The target is a putative cyclic nucleotide-binding protein from Legionellaceae, and the sequence shown may be only one of its domains. The site chosen on it poses a mixed chemical problem. Much of its surface is greasy, which calls for well-fitted nonpolar side chains, yet charged residues of both signs sit among the greasy ones. A binder must cover the first without leaving the second unanswered. The binder here was a minibinder of 89 residues. Every structure and outcome below was computed, not measured: binding was judged from predicted complexes and how favorable their interfaces looked.

Target sequence: MDTINSLSQIDKIPMLSRASIFTGVGFIEQKMLADKCTVVAYKPEETVIEQGEIGDRLYIIIKGTVEVCVKTNSKGWKRINTLGPGDVFGEIAILRNIRRTARIVTITACQFLTINAKDFLDVYQYFPARARDNIQLVVAKRLQESGVYVRM

Starting binder sequence: HRFFLRELRDFLREFGRRYVRTKRMADSAGGGNEEIDDLLEYHAEFLEILGEELDEIREEIERRSSAEERREFREVLRLERSLRRLVAQ

On the target, Ile10, Ile13, Pro14, Phe27 and Ile28 formed the greasy part, while Asp11, Arg18, Lys31 and Lys63 supplied charge. The starting binder met them with two helices. From helix 1, Phe11 packed against Ile10, Ile13 and Phe27, and Arg18 formed a salt bridge with the target's Asp11. From helix 2, Tyr42 and Phe46 covered the region around Pro14, Glu45 paired with the target's Arg18, and Glu34 and Asp38 paired with Lys63. A short loop before helix 1 placed Phe3 and Phe4 against Ile28 and Phe27.

## Trial 1: Phe11 to Met, Glu45 to Met

As far as binding the target goes, Phe11 to Met with Glu45 to Met was predicted to be strongly detrimental, and the starting design remained the running best. On helix 1, Phe11 had touched Ile10, Ile13 and Phe27; Met11 kept only Ile13. On helix 2, Met45 still packed on the target's Arg18 but, having no charge, lost the salt bridge. Phe46, Leu50 and Glu53 of the binder picked up contacts with Phe27, which evidently did not compensate. The two mutations were not separated.

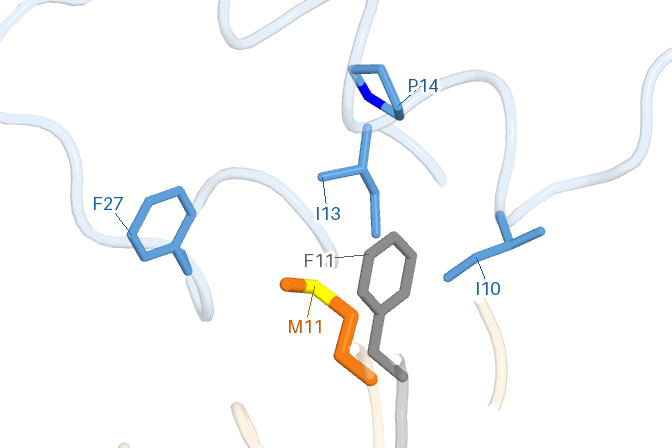
Phe11 to Met near target residues Ile10, Ile13, Pro14 and Phe27, with the old side chain gray, the new one orange and the target's residues blue. Here and below, any dashes link polar atoms that lie close in one sampled model; some don't hold up in repeat predictions, and the text doesn't count them.

## Trial 2: Glu35 to Ser, Ile36 to Pro, Phe46 to Leu

Swapped into the running best, the Glu35 to Ser, Ile36 to Pro and Phe46 to Leu changes were predicted to impair binding severely, and none was kept. All three lie on helix 2. Glu35 had hydrogen-bonded to Thr3, Ile36 had only grazed that residue, and Phe46 had packed on Ile13, Pro14 and Ser17. The variant could not be placed reliably on the target, so its contacts are unknown. Proline tends to disrupt helices, a likely contributor, though the smaller Leu46 may also have mattered.

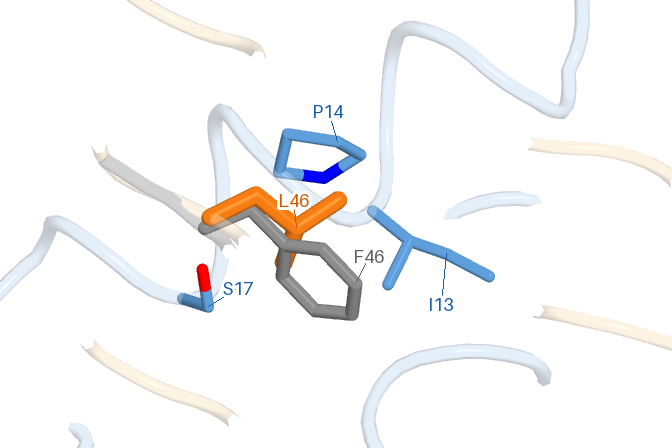
Phe46 to Leu, laid onto the earlier design's pose beside target residues Ile13, Pro14 and Ser17.

## Trial 3: Glu7 to Pro, Phe11 to Val

With Glu7 to Pro and Phe11 to Val applied to the binder, binding was predicted to go down by a large margin, so the running best stood. Both positions are on helix 1. Glu7 had packed on Phe27 and Ile28, and Phe11 on Ile10, Ile13 and Phe27. No dependable pose emerged for the variant. A proline within the helix and a much smaller side chain at position 11 are both plausible causes, and the trial cannot choose between them.

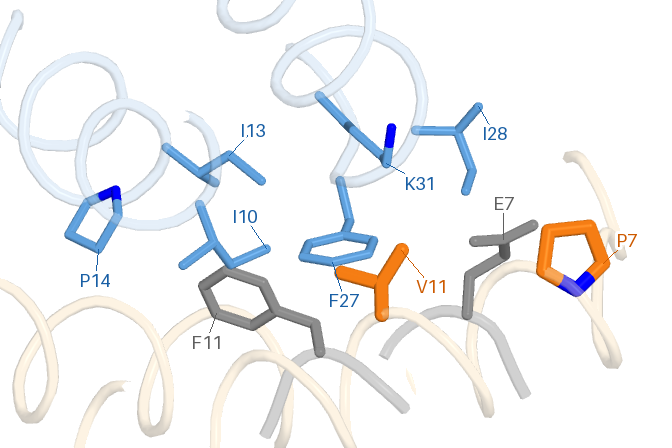
Phe11 to Val and Glu7 to Pro near target residues Ile10, Ile13, Pro14, Phe27, Ile28 and Lys31.

## Trial 4: Ile36 to Thr, Tyr42 to Phe, Ile49 to Asn

A note on Ile36 to Thr, Tyr42 to Phe and Ile49 to Asn, all on helix 2: predicted binding went down, and far, leaving the running best unchanged. Tyr42 had packed on Pro14, Met15, Arg18 and Ile62 and hydrogen-bonded to the backbone of Ile62. Phe42, lacking the hydroxyl, lost that bond, and it also lost Pro14. Positions 36 and 49 had made only slight contacts, which disappeared. Binder His43 gained Pro14, while Phe46 lost Ser17. Which loss weighed most is unclear.

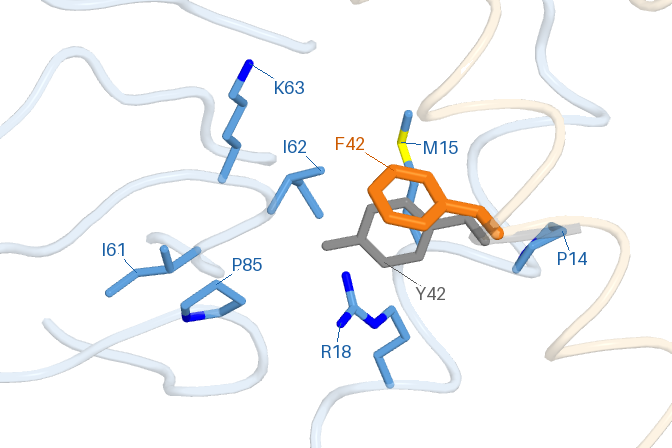
Tyr42 to Phe near target residues Pro14, Met15, Arg18, Ile61, Ile62, Lys63 and Pro85.

## Trial 5: Arg18 to Tyr, Glu35 to Leu, Glu45 to Gln

Had Arg18 to Tyr, Glu35 to Leu and Glu45 to Gln been tested together, the prediction was that they would come out far behind the running best, and they were dropped. The binder's Arg18, on helix 1, had bridged to Asp11 and hydrogen-bonded to the backbone of Ser6. On helix 2, Glu35 had bonded to Thr3, and Glu45 had paired with the target's own Arg18. The new complex was too uncertain to read. All three mutations removed a charge, which probably left the target's charged residues poorly matched.

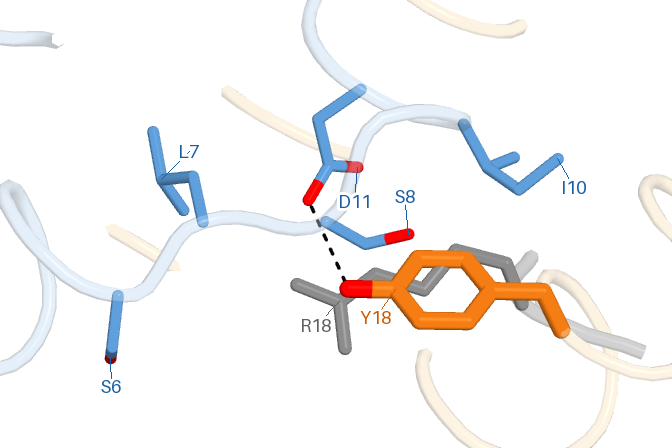
Arg18 to Tyr near target residues Ser6, Leu7, Ser8, Ile10 and Asp11.

## Trial 6: Glu7 to Thr, Tyr42 to Ile, Ser66 to Thr

Glu7 to Thr, Tyr42 to Ile and Ser66 to Thr were together expected to strengthen the complex with the target, and all three were carried forward as the new running best. On helix 1, Thr7 kept Ile28 and exchanged Phe27 for Lys31. On helix 2, Ile42 gave up Ile62 and its backbone hydrogen bond but held Pro14, Met15 and Arg18. Position 66, in a loop, touched nothing before or after. Binder Ile49 gained Ser17, whereas Phe15 lost Ile10 and Asp38 lost its bridge to Lys63. Replacing Glu7 also removed a negative charge from beside greasy residues, which may have helped.

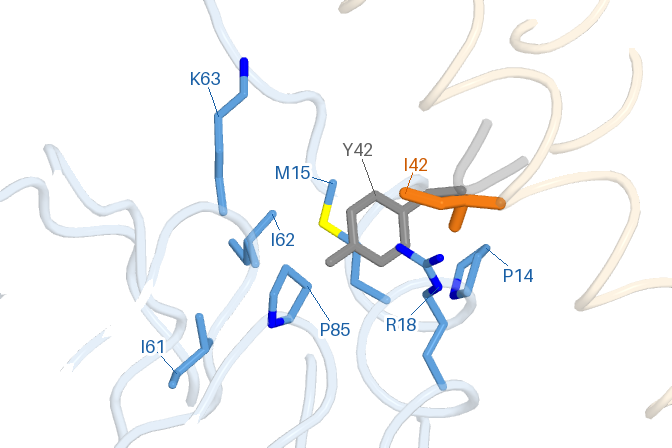
Tyr42 to Ile near target residues Pro14, Met15, Arg18, Ile61, Ile62, Lys63 and Pro85.

## Trial 7: Phe11 to Met, Met25 to Lys, Ile49 to Tyr

As far as binding the target goes, Phe11 to Met, Met25 to Lys and Ile49 to Tyr were predicted to be heavily detrimental, and the running best held. On helix 1, Met11 retained Ile10 and Phe27 but lost Ile13, while position 25 stayed at the margin of the interface. On helix 2, Tyr49 exchanged its packing on Ser17 for a hydrogen bond to Gln30. Asp38 regained its bridge to Lys63, without rescuing the design. Met11 lacks an aromatic ring, which may have left the greasy patch less well filled.

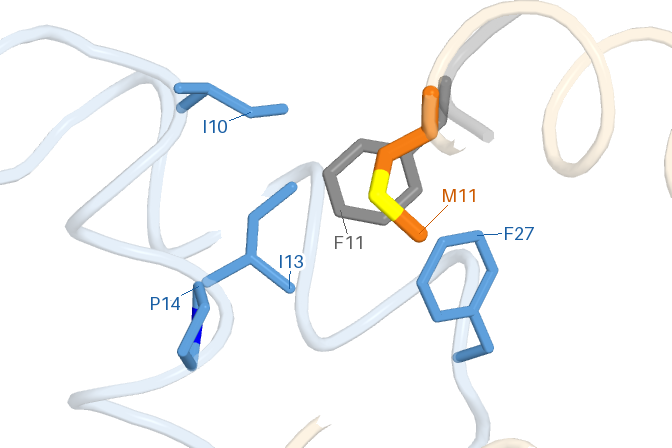
Phe11 to Met near target residues Ile10, Ile13, Pro14 and Phe27.

## Trial 8: Phe3 to Tyr, Thr7 to Phe, Glu53 to Lys

Swapped into the running best, Phe3 to Tyr, Thr7 to Phe and Glu53 to Lys were predicted to impair binding greatly, and they were set aside. In the loop, Tyr3 lost the packing on Ile28 that Phe3 had made. On helix 1, Phe7 kept Ile28 but not Lys31. Near the end of helix 2, Lys53 lost a faint touch on Phe27. Binder Glu35 and Asp38 gained polar contacts with Thr3 and Lys63. The contacts alone do not account for so large a drop.

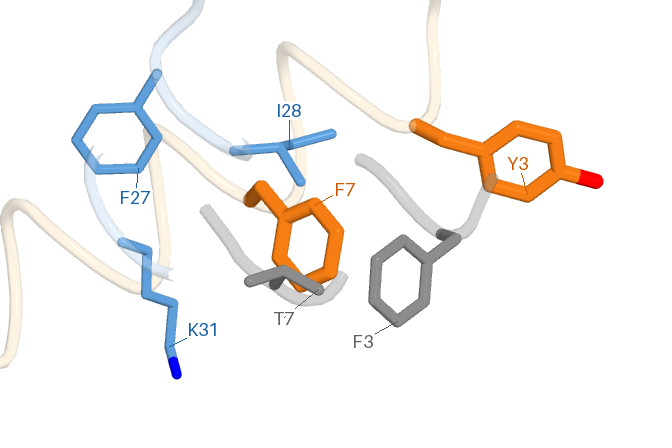
Thr7 to Phe and Phe3 to Tyr near target residues Phe27, Ile28 and Lys31.

## Trial 9: Phe4 to Gly, Val20 to Ala

With Phe4 to Gly and Val20 to Ala applied, binding was predicted to go up, and both mutations entered the running best. Phe4, in the loop, had packed on Phe27 and Ile28; Gly4, with no side chain, merely grazed them. Val20, on helix 1, faced no target residue, and neither did Ala20. Phe3 lost Ile28, but Thr7 gained Phe27 and Asp38 regained its bridge to Lys63. Perhaps removing the bulky Phe4 let Thr7 reach Phe27.

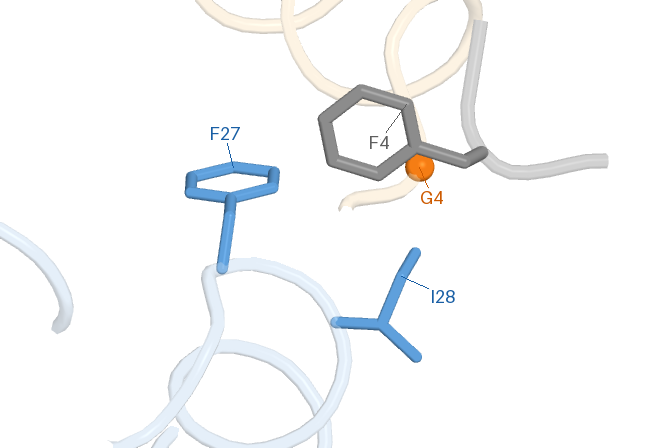
Phe4 to Gly near target residues Phe27 and Ile28.

## Trial 10: Leu8 to His, Asp38 to Val, Leu39 to Gln

A note on Leu8 to His, Asp38 to Val and Leu39 to Gln: predicted binding went down, plainly, and the running best stayed as it was. On helix 1, His8 kept Phe27 and added Ile28. On helix 2, Val38 lost the bridge to Lys63, and Gln39 exchanged packing on Leu7 and Asp11 for a hydrogen bond to Asp11. Glu34 lost its Lys63 bridge too. Phe46 and Leu50 gained Phe27, but Lys63 was left without a charged partner, a likely part of the cost.

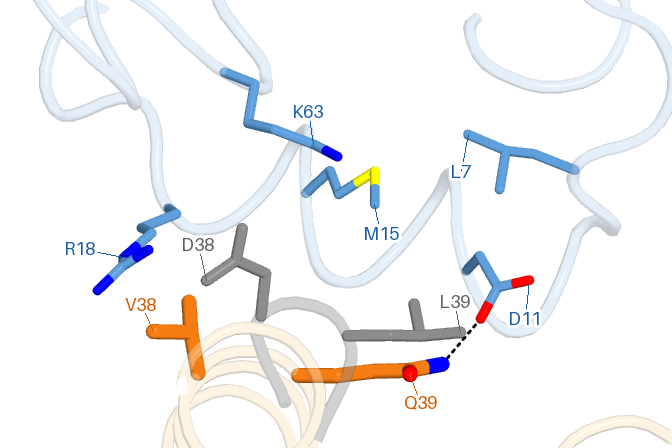
Leu39 to Gln and Asp38 to Val near target residues Leu7, Asp11, Met15, Arg18 and Lys63.

## Trial 11: Glu14 to Gly, Ile49 to Pro

If tested, Glu14 to Gly with Ile49 to Pro was predicted to come out far behind the running best, and neither was adopted. Glu14, on helix 1, had packed on Ile10, and Ile49, on helix 2, on Ser17. The model settled on no convincing placement. Glycine and proline both tend to destabilize helices, so the damage may have been to the binder's shape as much as to its contacts.

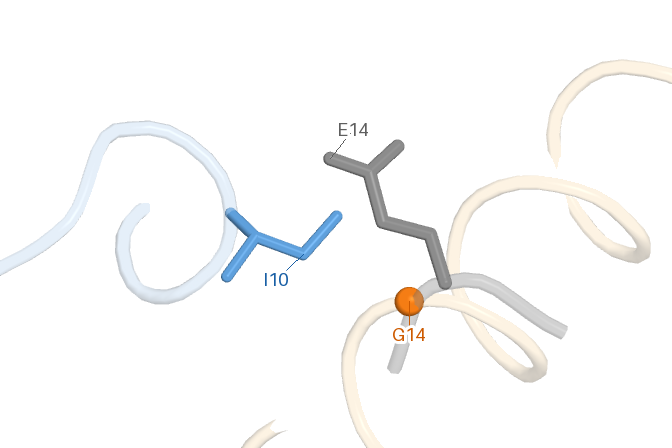
Glu14 to Gly, laid onto the earlier design's pose beside target residue Ile10.

## Trial 12: Phe11 to Arg, Ile42 to Tyr, Ile49 to Val, Glu53 to Phe

Phe11 to Arg, Ile42 to Tyr, Ile49 to Val and Glu53 to Phe were together expected to weaken the complex badly, and the running best was retained. Phe11, on helix 1, had filled the patch of Ile10, Ile13 and Phe27; on helix 2, Ile42 had covered Pro14, Met15 and Arg18. The variant's position on the target was unresolved. A charged Arg11 would suit that greasy patch poorly, a probable factor among four mutations.

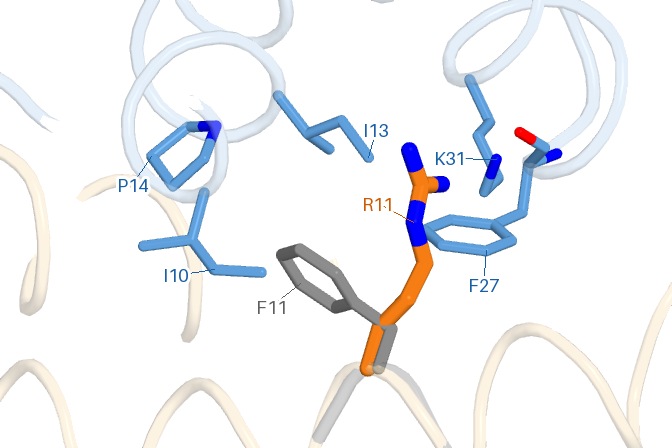
Phe11 to Arg, laid onto the earlier design's pose beside target residues Ile10, Ile13, Pro14, Phe27 and Lys31.

## Trial 13: Leu8 to Phe, Glu34 to Gln, Ile42 to Phe

As far as binding the target goes, Leu8 to Phe, Glu34 to Gln and Ile42 to Phe were predicted to be severely detrimental, and the running best did not change. On helix 1, Phe8 still packed on Phe27. On helix 2, Phe42 kept Met15 and Arg18 but lost Pro14, and the uncharged Gln34 could not keep the bridge to Lys63. Asp38 lost its bridge there as well. New contacts from Phe46 and Leu50 to Phe27 did not make up the difference.

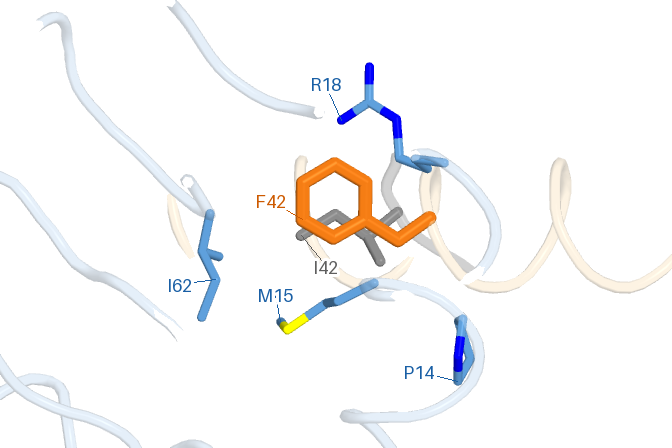
Ile42 to Phe near target residues Pro14, Met15, Arg18 and Ile62.

## Trial 14: Leu8 to Ile, Phe11 to Tyr, Phe15 to Tyr, His43 to Gly

Swapped into the running best, Leu8 to Ile, Phe11 to Tyr, Phe15 to Tyr and His43 to Gly were predicted to improve binding, and all four were carried forward. On helix 1, Ile8 kept Phe27. Tyr11 kept Ile10, Ile13 and Phe27 and added a hydrogen bond to the backbone of Ile10, while Tyr15 held Pro14 and gained Ile10. On helix 2, Gly43 gave up contacts with Asp11 and Pro14, and Asp38 lost Lys63. Phe46 and Leu50 gained Phe27. Tyrosine keeps the aromatic ring and adds a polar group, which probably suited this patch.

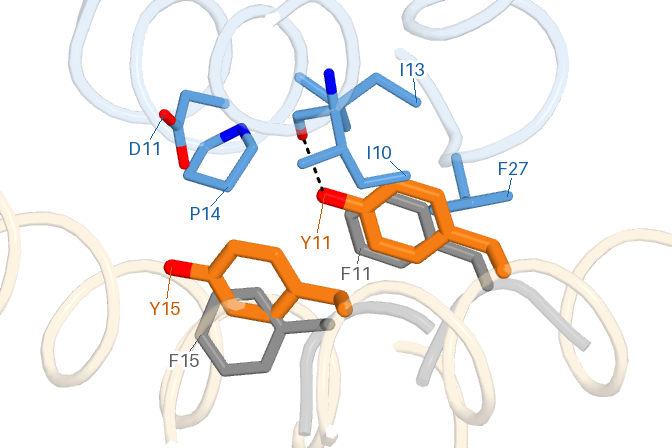
Phe11 to Tyr and Phe15 to Tyr near target residues Ile10, Asp11, Ile13, Pro14 and Phe27.

## Trial 15: Glu35 to Asp, Glu45 to Lys

With Glu35 to Asp and Glu45 to Lys applied, binding was predicted to stay about flat, so the running best was left alone. Both are on helix 2. Asp35 formed a salt bridge with Lys63, where Glu35 had only brushed Ile4 and Ser6. Lys45 lost the bridge to the target's Arg18, as expected when like charges meet. One bridge gained and one lost may roughly have cancelled.

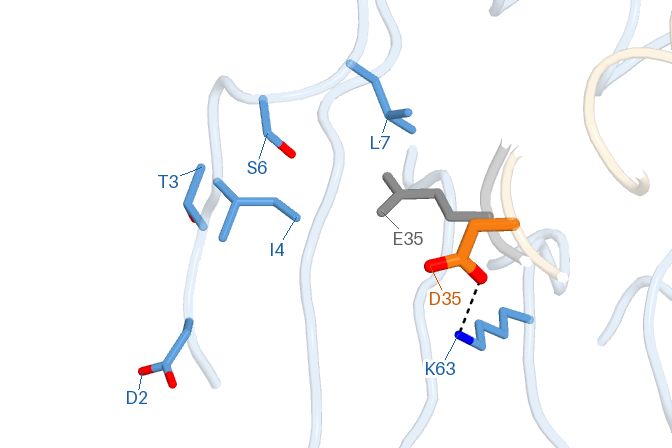
Glu35 to Asp near target residues Asp2, Thr3, Ile4, Ser6, Leu7 and Lys63.

## Trial 16: Arg18 to Gln, Phe46 to Glu

A note on Arg18 to Gln and Phe46 to Glu: predicted binding went down by a wide margin, and neither was kept. Arg18, on helix 1, had bridged to Asp11 and packed on Ile10. Phe46, on helix 2, had packed on Ile13, Pro14 and Phe27. The variant yielded no pose worth interpreting. A negative charge at position 46 would fit badly against greasy neighbors, and Gln18 could not form the salt bridge; either may have contributed.

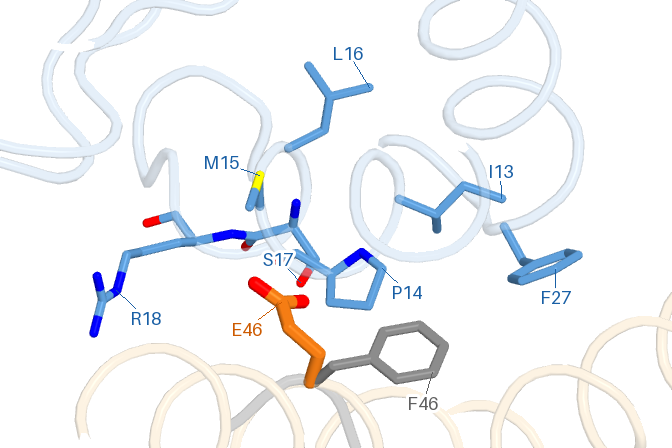
Phe46 to Glu, laid onto the earlier design's pose beside target residues Ile13, Pro14, Met15, Leu16, Ser17, Arg18 and Phe27.

## The final design

The best design overall was the one reached in trial 14, predicted to bind far better than the starting binder.

Final binder sequence: HRFGLRTIRDYLREYGRRYARTKRMADSAGGGNEEIDDLLEIGAEFLEILGEELDEIREEIERRSTAEERREFREVLRLERSLRRLVAQ

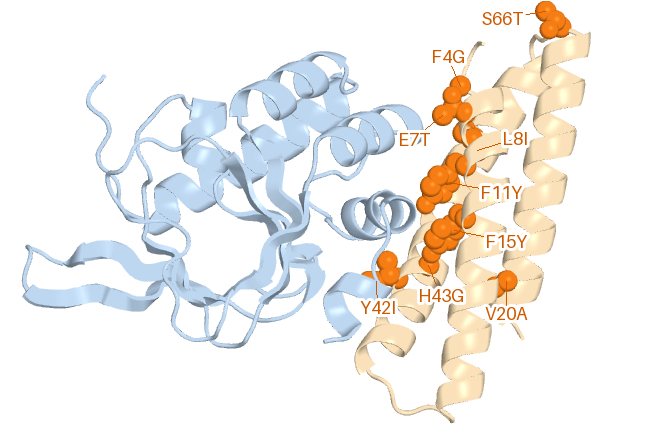
The whole final complex, with the target pale blue, the binder pale orange and the side chains that differ from the start shown as orange spheres.

## What this target wants from a binder

The predictions favor an aromatic residue at position 11, against Ile10, Ile13 and Phe27: Phe served well and Tyr came in with an improvement, while every set containing Met, Val or Arg fell far behind. Phe46 also looks worth keeping, since sets with Leu or Glu there failed. At position 42, Ile is favored over Tyr or Phe, though always in company with other mutations. Position 8 accepted Leu or Ile against Phe27, and position 7 did best with the small, polar Thr.

Charge matters around this core. Keeping Arg18 opposite the target's Asp11 is favored, as both sets that replaced it did badly. Glu45 pairs with the target's Arg18, but its value is less certain, because Lys45 came out level when Asp35 arrived with it. Acids facing Lys63 may help, yet the final interface does without that bridge.

What to avoid follows with similar caution: proline or glycine within the helices at positions 7, 14, 36 and 49, and charge at positions 11 and 46. Glycine was not always harmful, since it was accepted at positions 4 and 43. Most mutations were tried in groups, so these are leanings for the next design to test, not settled rules.